Scientist: The target is the FagA protein from Cellvibrio: MQPQTNPVSHAELVHIRRKIRWGEEPDNSLLISRWLAQENQDLESTREELRQRYKTQFTLLMETIVDELVPAHWRCLCLDNIHRPLQSLKQISDSSQSEGQIRQLTRELAIQSYYVRHSLRF

The starting minibinder is: MRRKTRRERREEERLLRELEEADDRLFDAFAAYARSDDGSDELDRALTAAMILRFNARGRYRAFLARL

This is the structural model for those sequences.
Amino acid sequence: MQPQTNPVSHAELVHIRRKIRWGEEPDNSLLISRWLAQENQDLESTREELRQRYKTQFTLLMETIVDELVPAHWRCLCLDNIHRPLQSLKQISDSSQSEGQIRQLTRELAIQSYYVRHSLRF
Amino acid sequence: MRRKTRRERREEERLLRELEEADDRLFDAFAAYARSDDGSDELDRALTAAMILRFNARGRYRAFLARL
């Protein structure tokens, strides 16, 4: 029996990120979970590379959440999942500077999501 | 179009109450975090728990709707 998991190509990840950012498949409720699993298959990243990857994941979801041109249902799915890159950042946090960066991202999420909250309920 | 049974209506009401409570907790936690100058461990825990609670409540509601 062979090991069966093949890494997703860079081009496929770029394509998946576009689908997420623009809500091109708004009813695909598993797309975000699959994207995060595929992004995080890399076993050779340094802590700083992981930090940048998780910040990029957070930023993609955040930009989608606050973009009122994206379907509201999809923005809600993004909000449902944005705790995942935040948890990843917390798991690798190793300094008061990295803790401060996490708090800054969290504060941005709180302010921006509250601003658009009328479309994020239900 | 199939009409919901009484049991299905009761279950949907329960799921919607849980979802409304999760939404309220989340947006209260957002407001509390936004009013703080620097966050805190307590505010972080409350917000994280609220996000996960909403994720799970919405998942249960979507699963219920898919079964109708």
């Amino acid at each position: 029996m062979q090991p069966q998991t093949n890494p997703v190509s860079h081009a496929e990840l770029v394509h998946i990120r576009r689908k997420i950012r623009w809500g091109e498949e708004p009813d695909n409720s598993l797309l975000i979970s699959r994207w995060l699993a595929q992004e995080n298959q890399d076993l050779e990243s340094t802590r700083e590379e992981l930090r940048q990857r998780y910040k990029t994941q957070f930023t993609l979801l955040m930009e989608t959440i606050v973009d009122e041109l994206v379907p509201a249902h999809w923005r809600c799915l993004c909000l449902d999942n944005i705790h995942r890159p935040l948890q990843s950042l917390k798991q690798i946090s190793d300094s008061s500077q990295s803790e401060g960066q996490i708090r800054q991202l969290t504060r941005e999420l709180a302010i921006q999501s509250y601003y658009v909250r009328h479309s994020l309920r239900f | 179009m199939r009409r919901k049974t009484r049991r299905e209506r009761r279950e949907e009401e329960r799921l919607l109450r849980e979802l409304e409570e999760a939404d309220d907790r989340l947006f209260d936690a957002f407001a509390a975090y936004a009013r703080s100058d620097d966050g805190s461990d307590e505010l972080d825990r409350a917000l994280t728990a609220a996000m996960i609670l909403r994720f799970n409540a919405r998942g249960r509601y979507r699963a219920f709707l898919a079964r109708l």

Every structure and change in binding here is predicted, not measured.

The first candidate carries E20G and A46V. What do they change?

Colleague: Binder Glu20 rests against target Phe122, while binder Ala46 has no steady partner. The pair is predicted to be harmless but no help, so the starting design remains the incumbent. Gly20 only grazes Phe122 and Val46 finds no lasting contact, suggesting that the lost packing matters little.

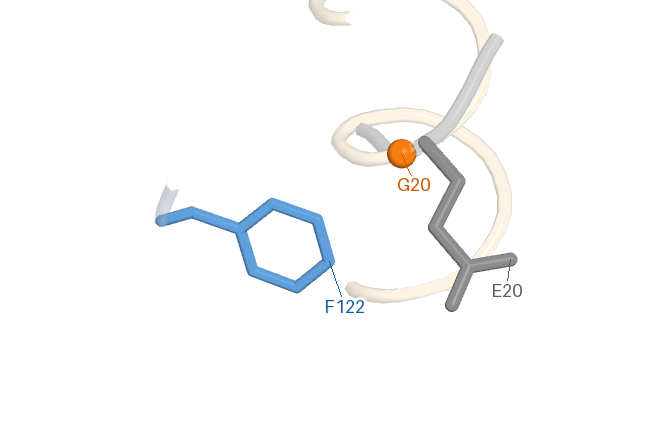
E20G beside Phe122, with the old side chain gray, the new one orange and target residues blue. Only one of the repeated predictions is pictured each time, with dashes for its possible hydrogen bonds; the text follows the consensus of the predictions, so the two can differ.

Scientist: What about D23Q with F55N?

Colleague: Binder Asp23 touches target Arg121 and hydrogen-bonds to the Phe122 backbone, and binder Phe55 lies against target Asp80. This candidate is predicted to bind better and becomes the incumbent. Gln23 makes only glancing contact, but Asn55 hydrogen-bonds to the Asp80 backbone, and binder Asp44 gains a salt bridge with target Lys90. An amide plausibly suits that acidic neighborhood better than a phenyl ring, though either mutation could be responsible.

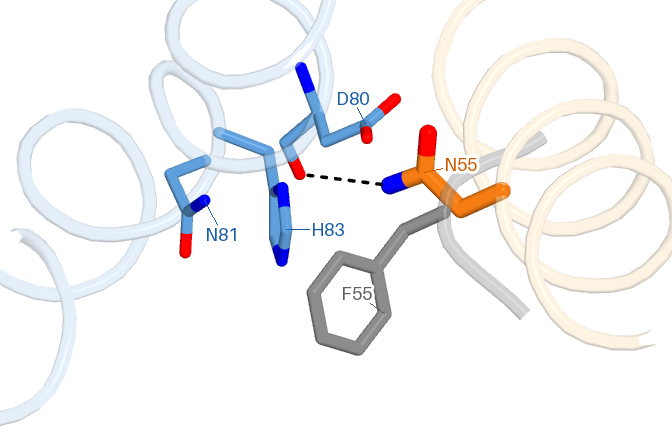
F55N near target Asp80, Asn81 and His83.

Scientist: And F30L with N55F?

Colleague: Phe30, on the binder's first helix, covers target Leu109, Ala110 and Ser113, and Asn55, on the second, bonds to Asp80. The candidate is predicted to bind far worse. Leu30 reaches only Ala110, and Phe55 cannot make the backbone hydrogen bond. Either loss might explain it.

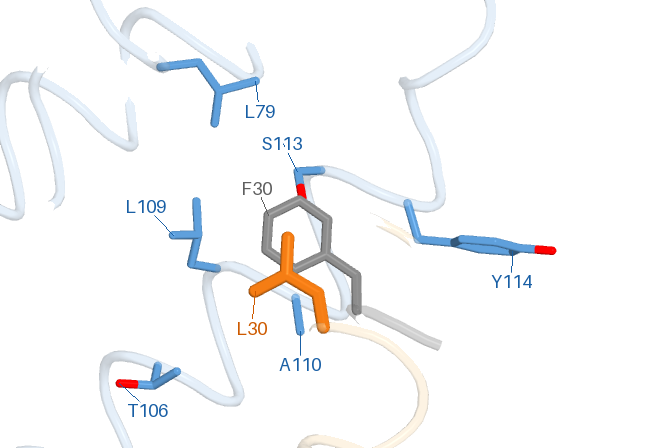
F30L near target Leu109, Ala110 and Ser113.

Scientist: How does F27H with F30N fare?

Colleague: Binder Phe27 nestles among target Ser113, Tyr114, Arg117 and Leu120, one helical turn from Phe30 and its patch around Ala110. By the model, binding is much less likely. No reliable complex emerges, perhaps because both replacements are polar where hydrophobic rings were packed.

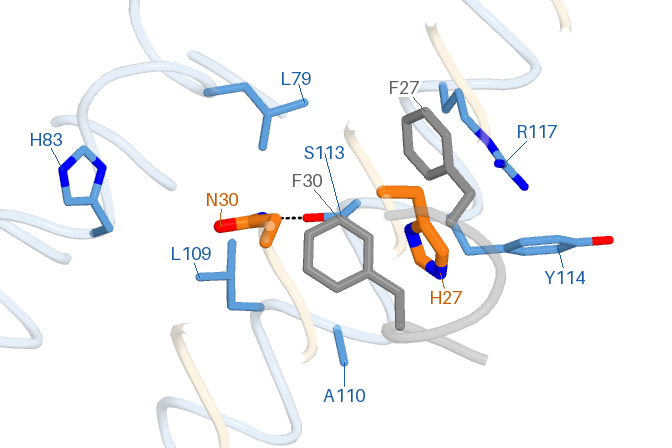
F27H and F30N near target Ala110, Ser113 and Arg117.

Scientist: Suppose we take L19W and F27Y?

Colleague: Binder Leu19 leans on target Phe122, and Phe27 occupies the site by Arg117. Together the mutations are predicted to be very harmful. The binder has no dependable placement, so crowding by tryptophan's bulk or tyrosine's hydroxyl is only a guess.

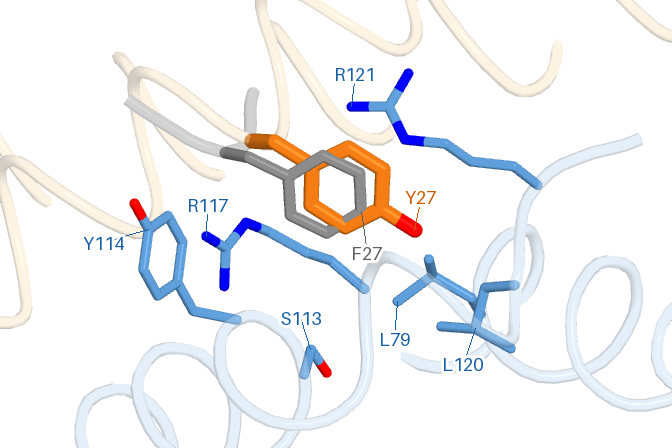
F27Y near target Ser113, Arg117 and Leu120.

Scientist: What happens with F30Y and R54F?

Colleague: Phe30 sits over target Ala110, while binder Arg54 touches target Leu79 and forms a salt bridge with Asp80. Predicted binding is far worse, and the arrangement becomes uncertain. Removing a charge partner while pushing a hydroxyl into a packed site may be too costly.

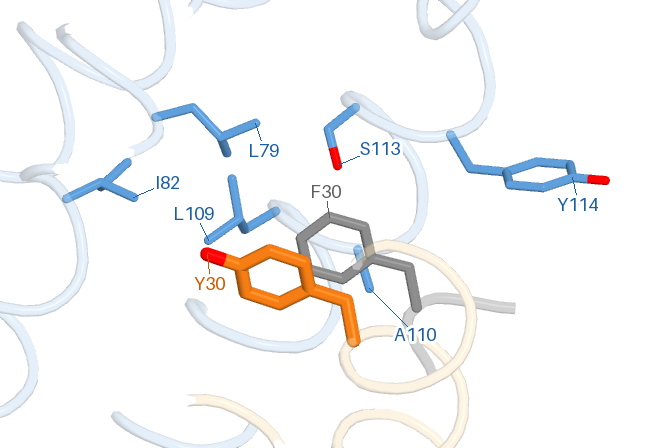
F30Y near target Leu109, Ala110 and Ser113.

Scientist: And L19Y with R58W?

Colleague: Leu19 contacts target Phe122. Binder Arg58 lies along target Cys76, Asp80 and Phe122, pairing its charge with Asp80. This candidate is much less likely to bind, by the model. Tyr19 keeps its contact, and Trp58 meets target His73, Leu77 and Phe122, but that packing apparently cannot replace the salt bridge.

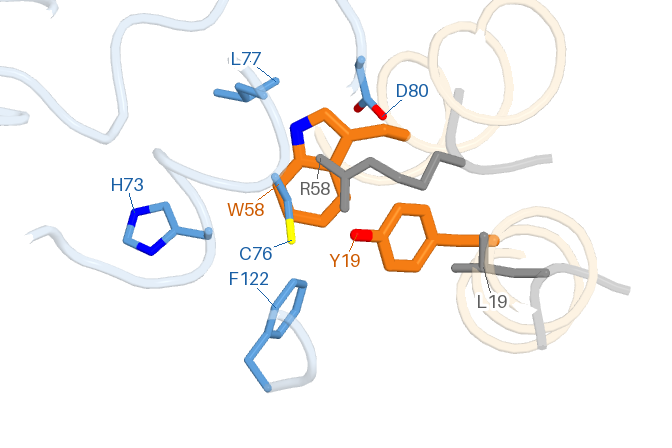
R58W and L19Y near target Leu77, Asp80 and Phe122.

Scientist: What do F30V and D44I do?

Colleague: They replace the ring over target Ala110 and the binder acid paired with target Lys90. The combination is predicted to be very harmful. No convincing binding mode appears. Isoleucine cannot form the salt bridge and valine covers less surface, but their effects cannot be separated.

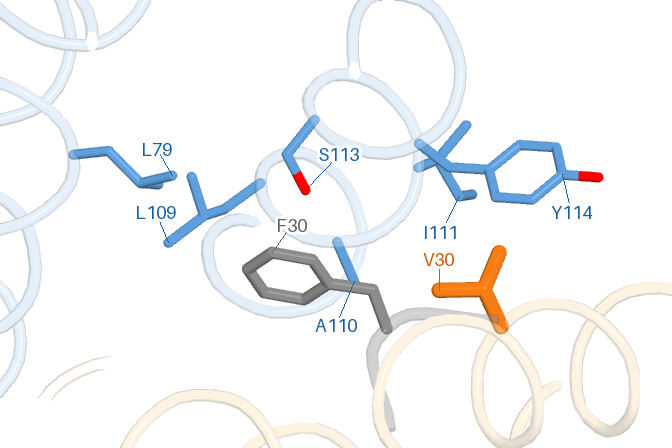
F30V near target Leu109, Ala110 and Ser113.

Scientist: How about Y33V with N55Q?

Colleague: Binder Tyr33 packs against target Thr106 and Arg107, and Asn55 bonds to the Asp80 backbone. The candidate is predicted to bind worse. Val33 touches Ala110 and makes a backbone hydrogen bond to Arg107, while the longer Gln55 bonds to target His83 instead. These probably compensate poorly for the ring's coverage and the original bond.

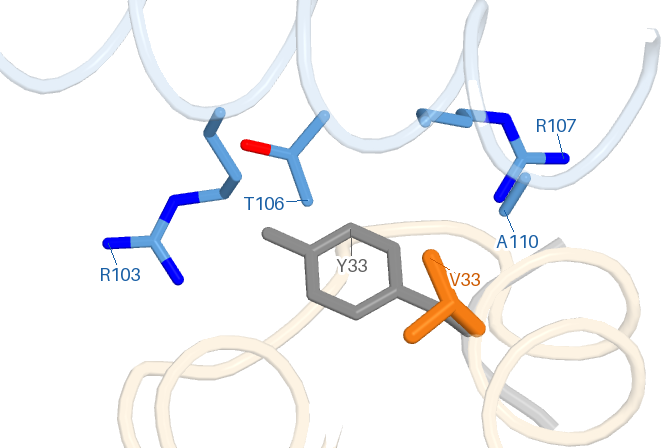
Y33V near target Thr106, Arg107 and Ala110.

Scientist: And Y33T with D44E?

Colleague: Tyr33 spans target Thr106 and Arg107, and Asp44 pairs with Lys90. Binding is less likely, by the model. Thr33 touches Thr106 and Ala110 but no longer packs on Arg107, and Glu44 merely brushes Lys90, so the right charge seems insufficient without the right reach. Binder Asp41 also ends up near target Glu99, a possible repulsion.

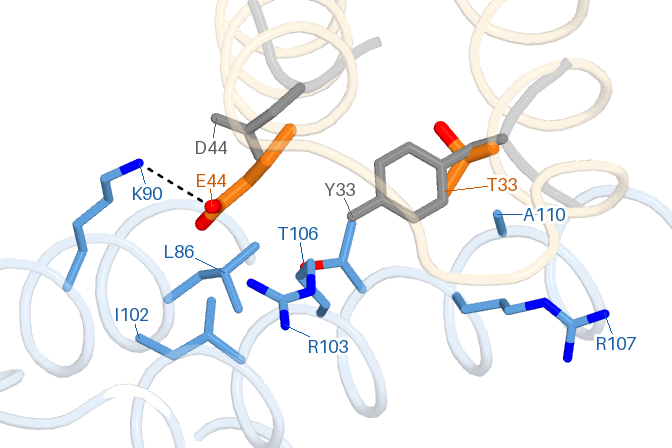
Y33T and D44E near target Lys90, Thr106 and Arg107.

Scientist: What comes of F30Q with S36K?

Colleague: Phe30 covers the target's Ala110 patch, and Ser36, in the binder's loop, makes a backbone hydrogen bond to target Arg107. The pair is predicted to be severely harmful. With no trustworthy complex, I can only suspect that glutamine is too polar or that lysine repels Arg107.

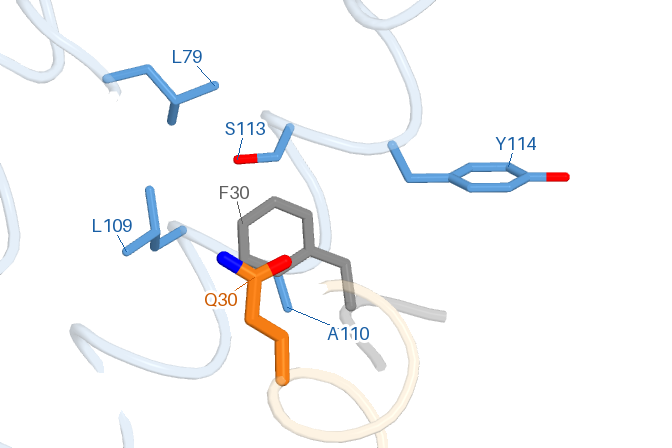
F30Q near target Leu109, Ala110 and Ser113.

Scientist: And F27R with D38K?

Colleague: Phe27 lies against target Arg117, and binder Asp38 makes a backbone hydrogen bond to target Arg103. The candidate is predicted to bind far worse. Its position is unresolved, but both mutations add positive charge where arginines were neighbors, making repulsion plausible.

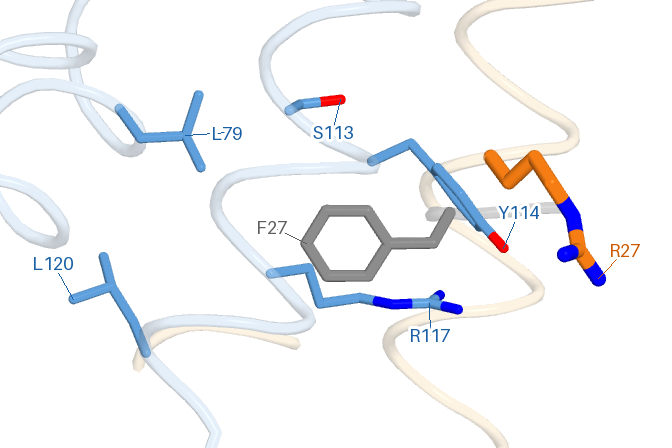
F27R near target Tyr114, Arg117 and Leu120.

Scientist: What about A34L with R54F?

Colleague: Binder Ala34 touches target Ile111 and bonds through its backbone to Arg107, while Arg54 pairs with target Asp80. These mutations are predicted to be harmful. Leu34 keeps those contacts and adds Ala110, but Phe54 only rests on Asp80, and the Asp44 bridge to Lys90 disappears. The lost charge pairs may outweigh the added packing.

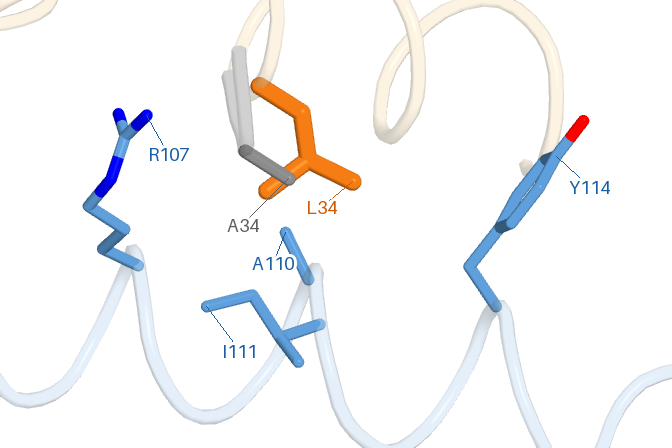
A34L near target Arg107, Ala110 and Ile111.

Scientist: How does F30Y do alongside S36T?

Colleague: Phe30 contacts target Leu109, Ala110 and Ser113, and Ser36 bonds to Arg107. The model makes binding much less likely. Thr36 preserves the backbone bond, but Tyr30 loses Leu109, and links to target Arg103 and Ile111 vanish along with the Lys90 salt bridge. The hydroxyl may shift how the binder sits.

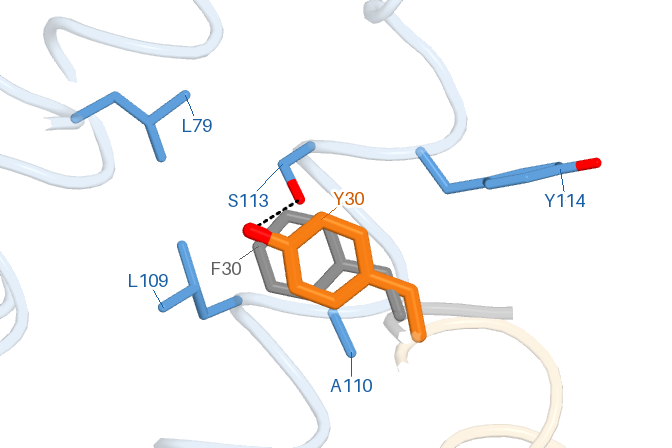
F30Y near target Leu109, Ala110 and Ser113.

Scientist: And F27L with F30Y?

Colleague: Both binder rings lie along the target helix running from Leu109 to Arg117. Predicted binding is again far worse, with no clear docking arrangement. Leucine may underfill one site while tyrosine fits the other poorly.

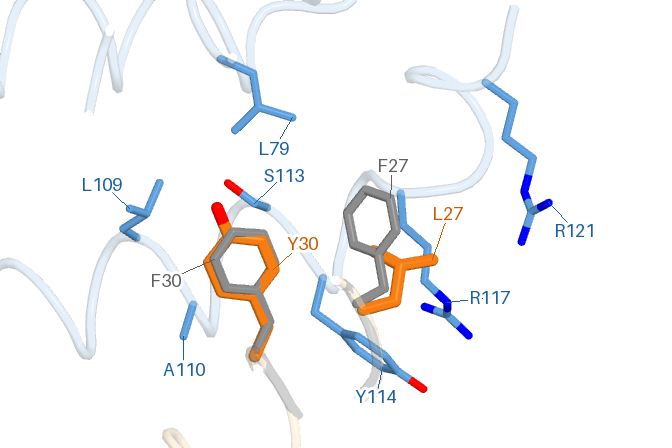
F30Y and F27L, laid onto the earlier design's pose, near target Ala110, Ser113 and Arg117.

Scientist: What does Q23S do alone?

Colleague: Binder Gln23 only skims target Leu120 and Phe122. The mutation is predicted to be helpful, giving a new incumbent. Ser23 hydrogen-bonds to the backbone of target Arg121, and binder Arg54 gains a bond to the Leu120 backbone. A short polar side chain probably lets the target's tail settle closer.

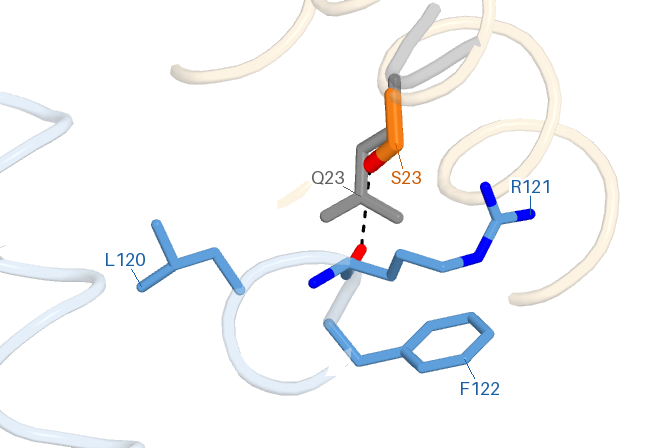
Q23S near target Leu120, Arg121 and Phe122.

Scientist: And E20N with F27V?

Colleague: Glu20 now pairs with target Arg121 and touches Phe122, while Phe27 contacts Ser113, Tyr114, Arg117 and Leu120. This candidate is predicted to bind far worse. Asn20 scarcely reaches Arg121, Val27 retains only Tyr114 and Arg117, and Ser23 loses its bond. Since position 20 tolerated glycine earlier, I suspect the missing ring more.

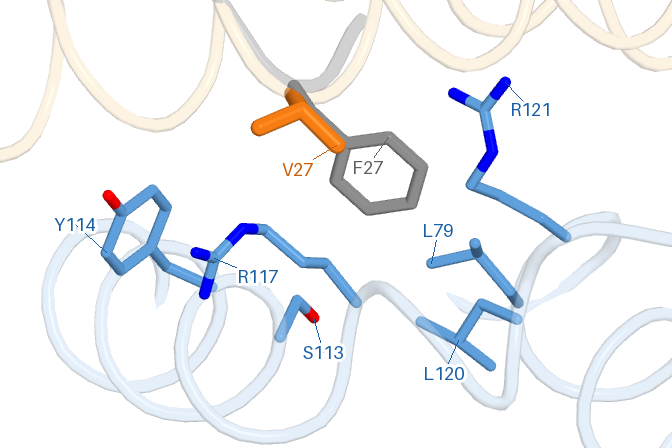
F27V near target Tyr114, Arg117 and Leu120.

Scientist: What about F30L with D37E?

Colleague: Phe30 here touches target Leu79, Leu109, Ala110 and Ser113, and binder Asp37 is just within reach of target Arg107. The candidate is more likely to bind, by the model, and becomes the incumbent. Leu30 keeps only Ala110, Glu37 remains marginal, and Asn55 loses its backbone bond, though binder Leu26, Thr48 and Met51 gain packing on target Leu79, His83 and Asp80, respectively. The contacts don't clearly explain the gain, but F30L's earlier setback may reflect N55F or the different background.

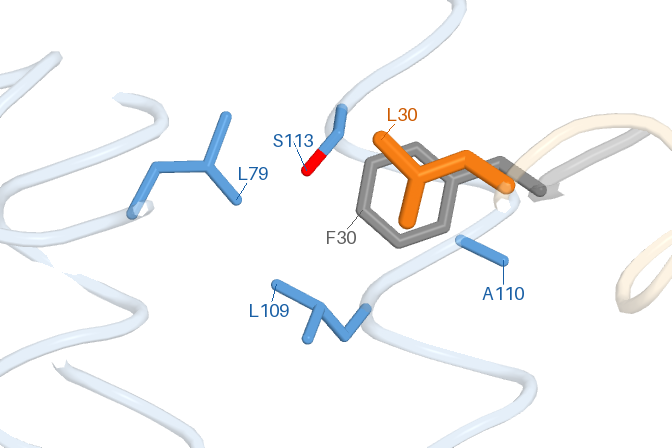
F30L near target Leu79, Ala110 and Ser113.

Scientist: And L30V?

Colleague: Binder Leu30 rests on target Ala110. The mutation is predicted to be harmless, with no real gain, so the incumbent stays. Val30 touches Ala110 and Tyr114, suggesting that a smaller hydrophobic residue suffices in this background.

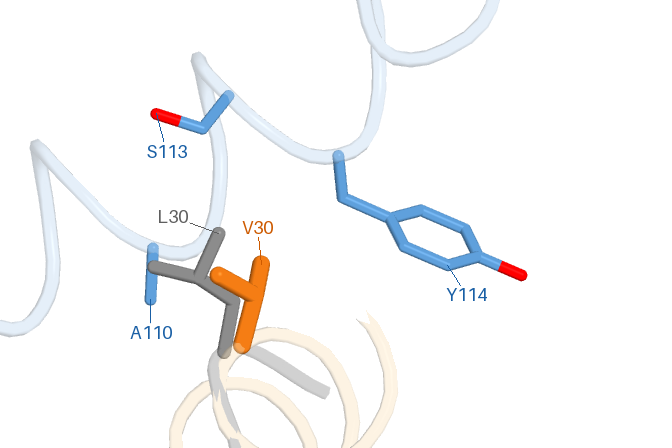
L30V near target Ala110, Ser113 and Tyr114.

Scientist: Which design comes out best?

Colleague: The one carrying D23S, F30L, D37E and F55N relative to the start. It is predicted to bind far better, with a confidently modelled interface: MRRKTRRERREEERLLRELEEASDRLFDALAAYARSEDGSDELDRALTAAMILRNNARGRYRAFLARL

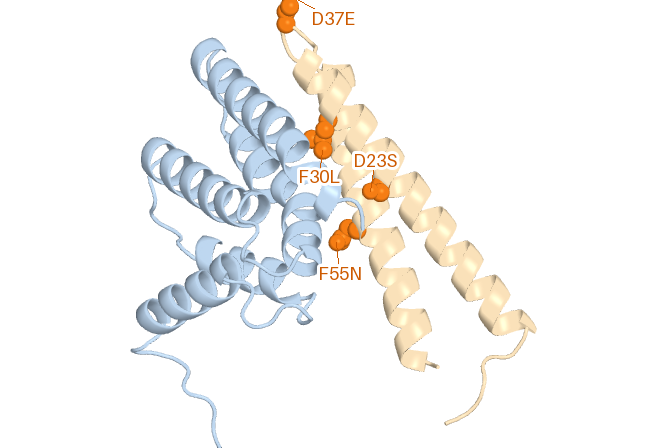
The final complex, with the target pale blue, the binder pale orange and side chains differing from the start as orange spheres.

Scientist: So what does this target want?

Colleague: On the binder's first helix, the predictions favor a small hydrogen-bonding Ser23 and an acidic Asp24 by target Arg121, Phe27 against Ser113, Arg117 and Leu120, a hydrophobic position 30 over Ala110, and Tyr33 across Thr106 and Arg107. On the second, they favor Arg54 and Arg58 around target Asp80, a compact polar Asn55 beside Asp80 and Asn81, Met51 against His83, and Asp44 facing Lys90.

They disfavor replacing Phe27, shrinking Tyr33, putting tyrosine or polar residues at 30, trading those arginines for aromatics, and adding lysines to the loop facing target Arg103 and Arg107. Each of those warnings comes from paired mutations, so the individual blame remains an inference.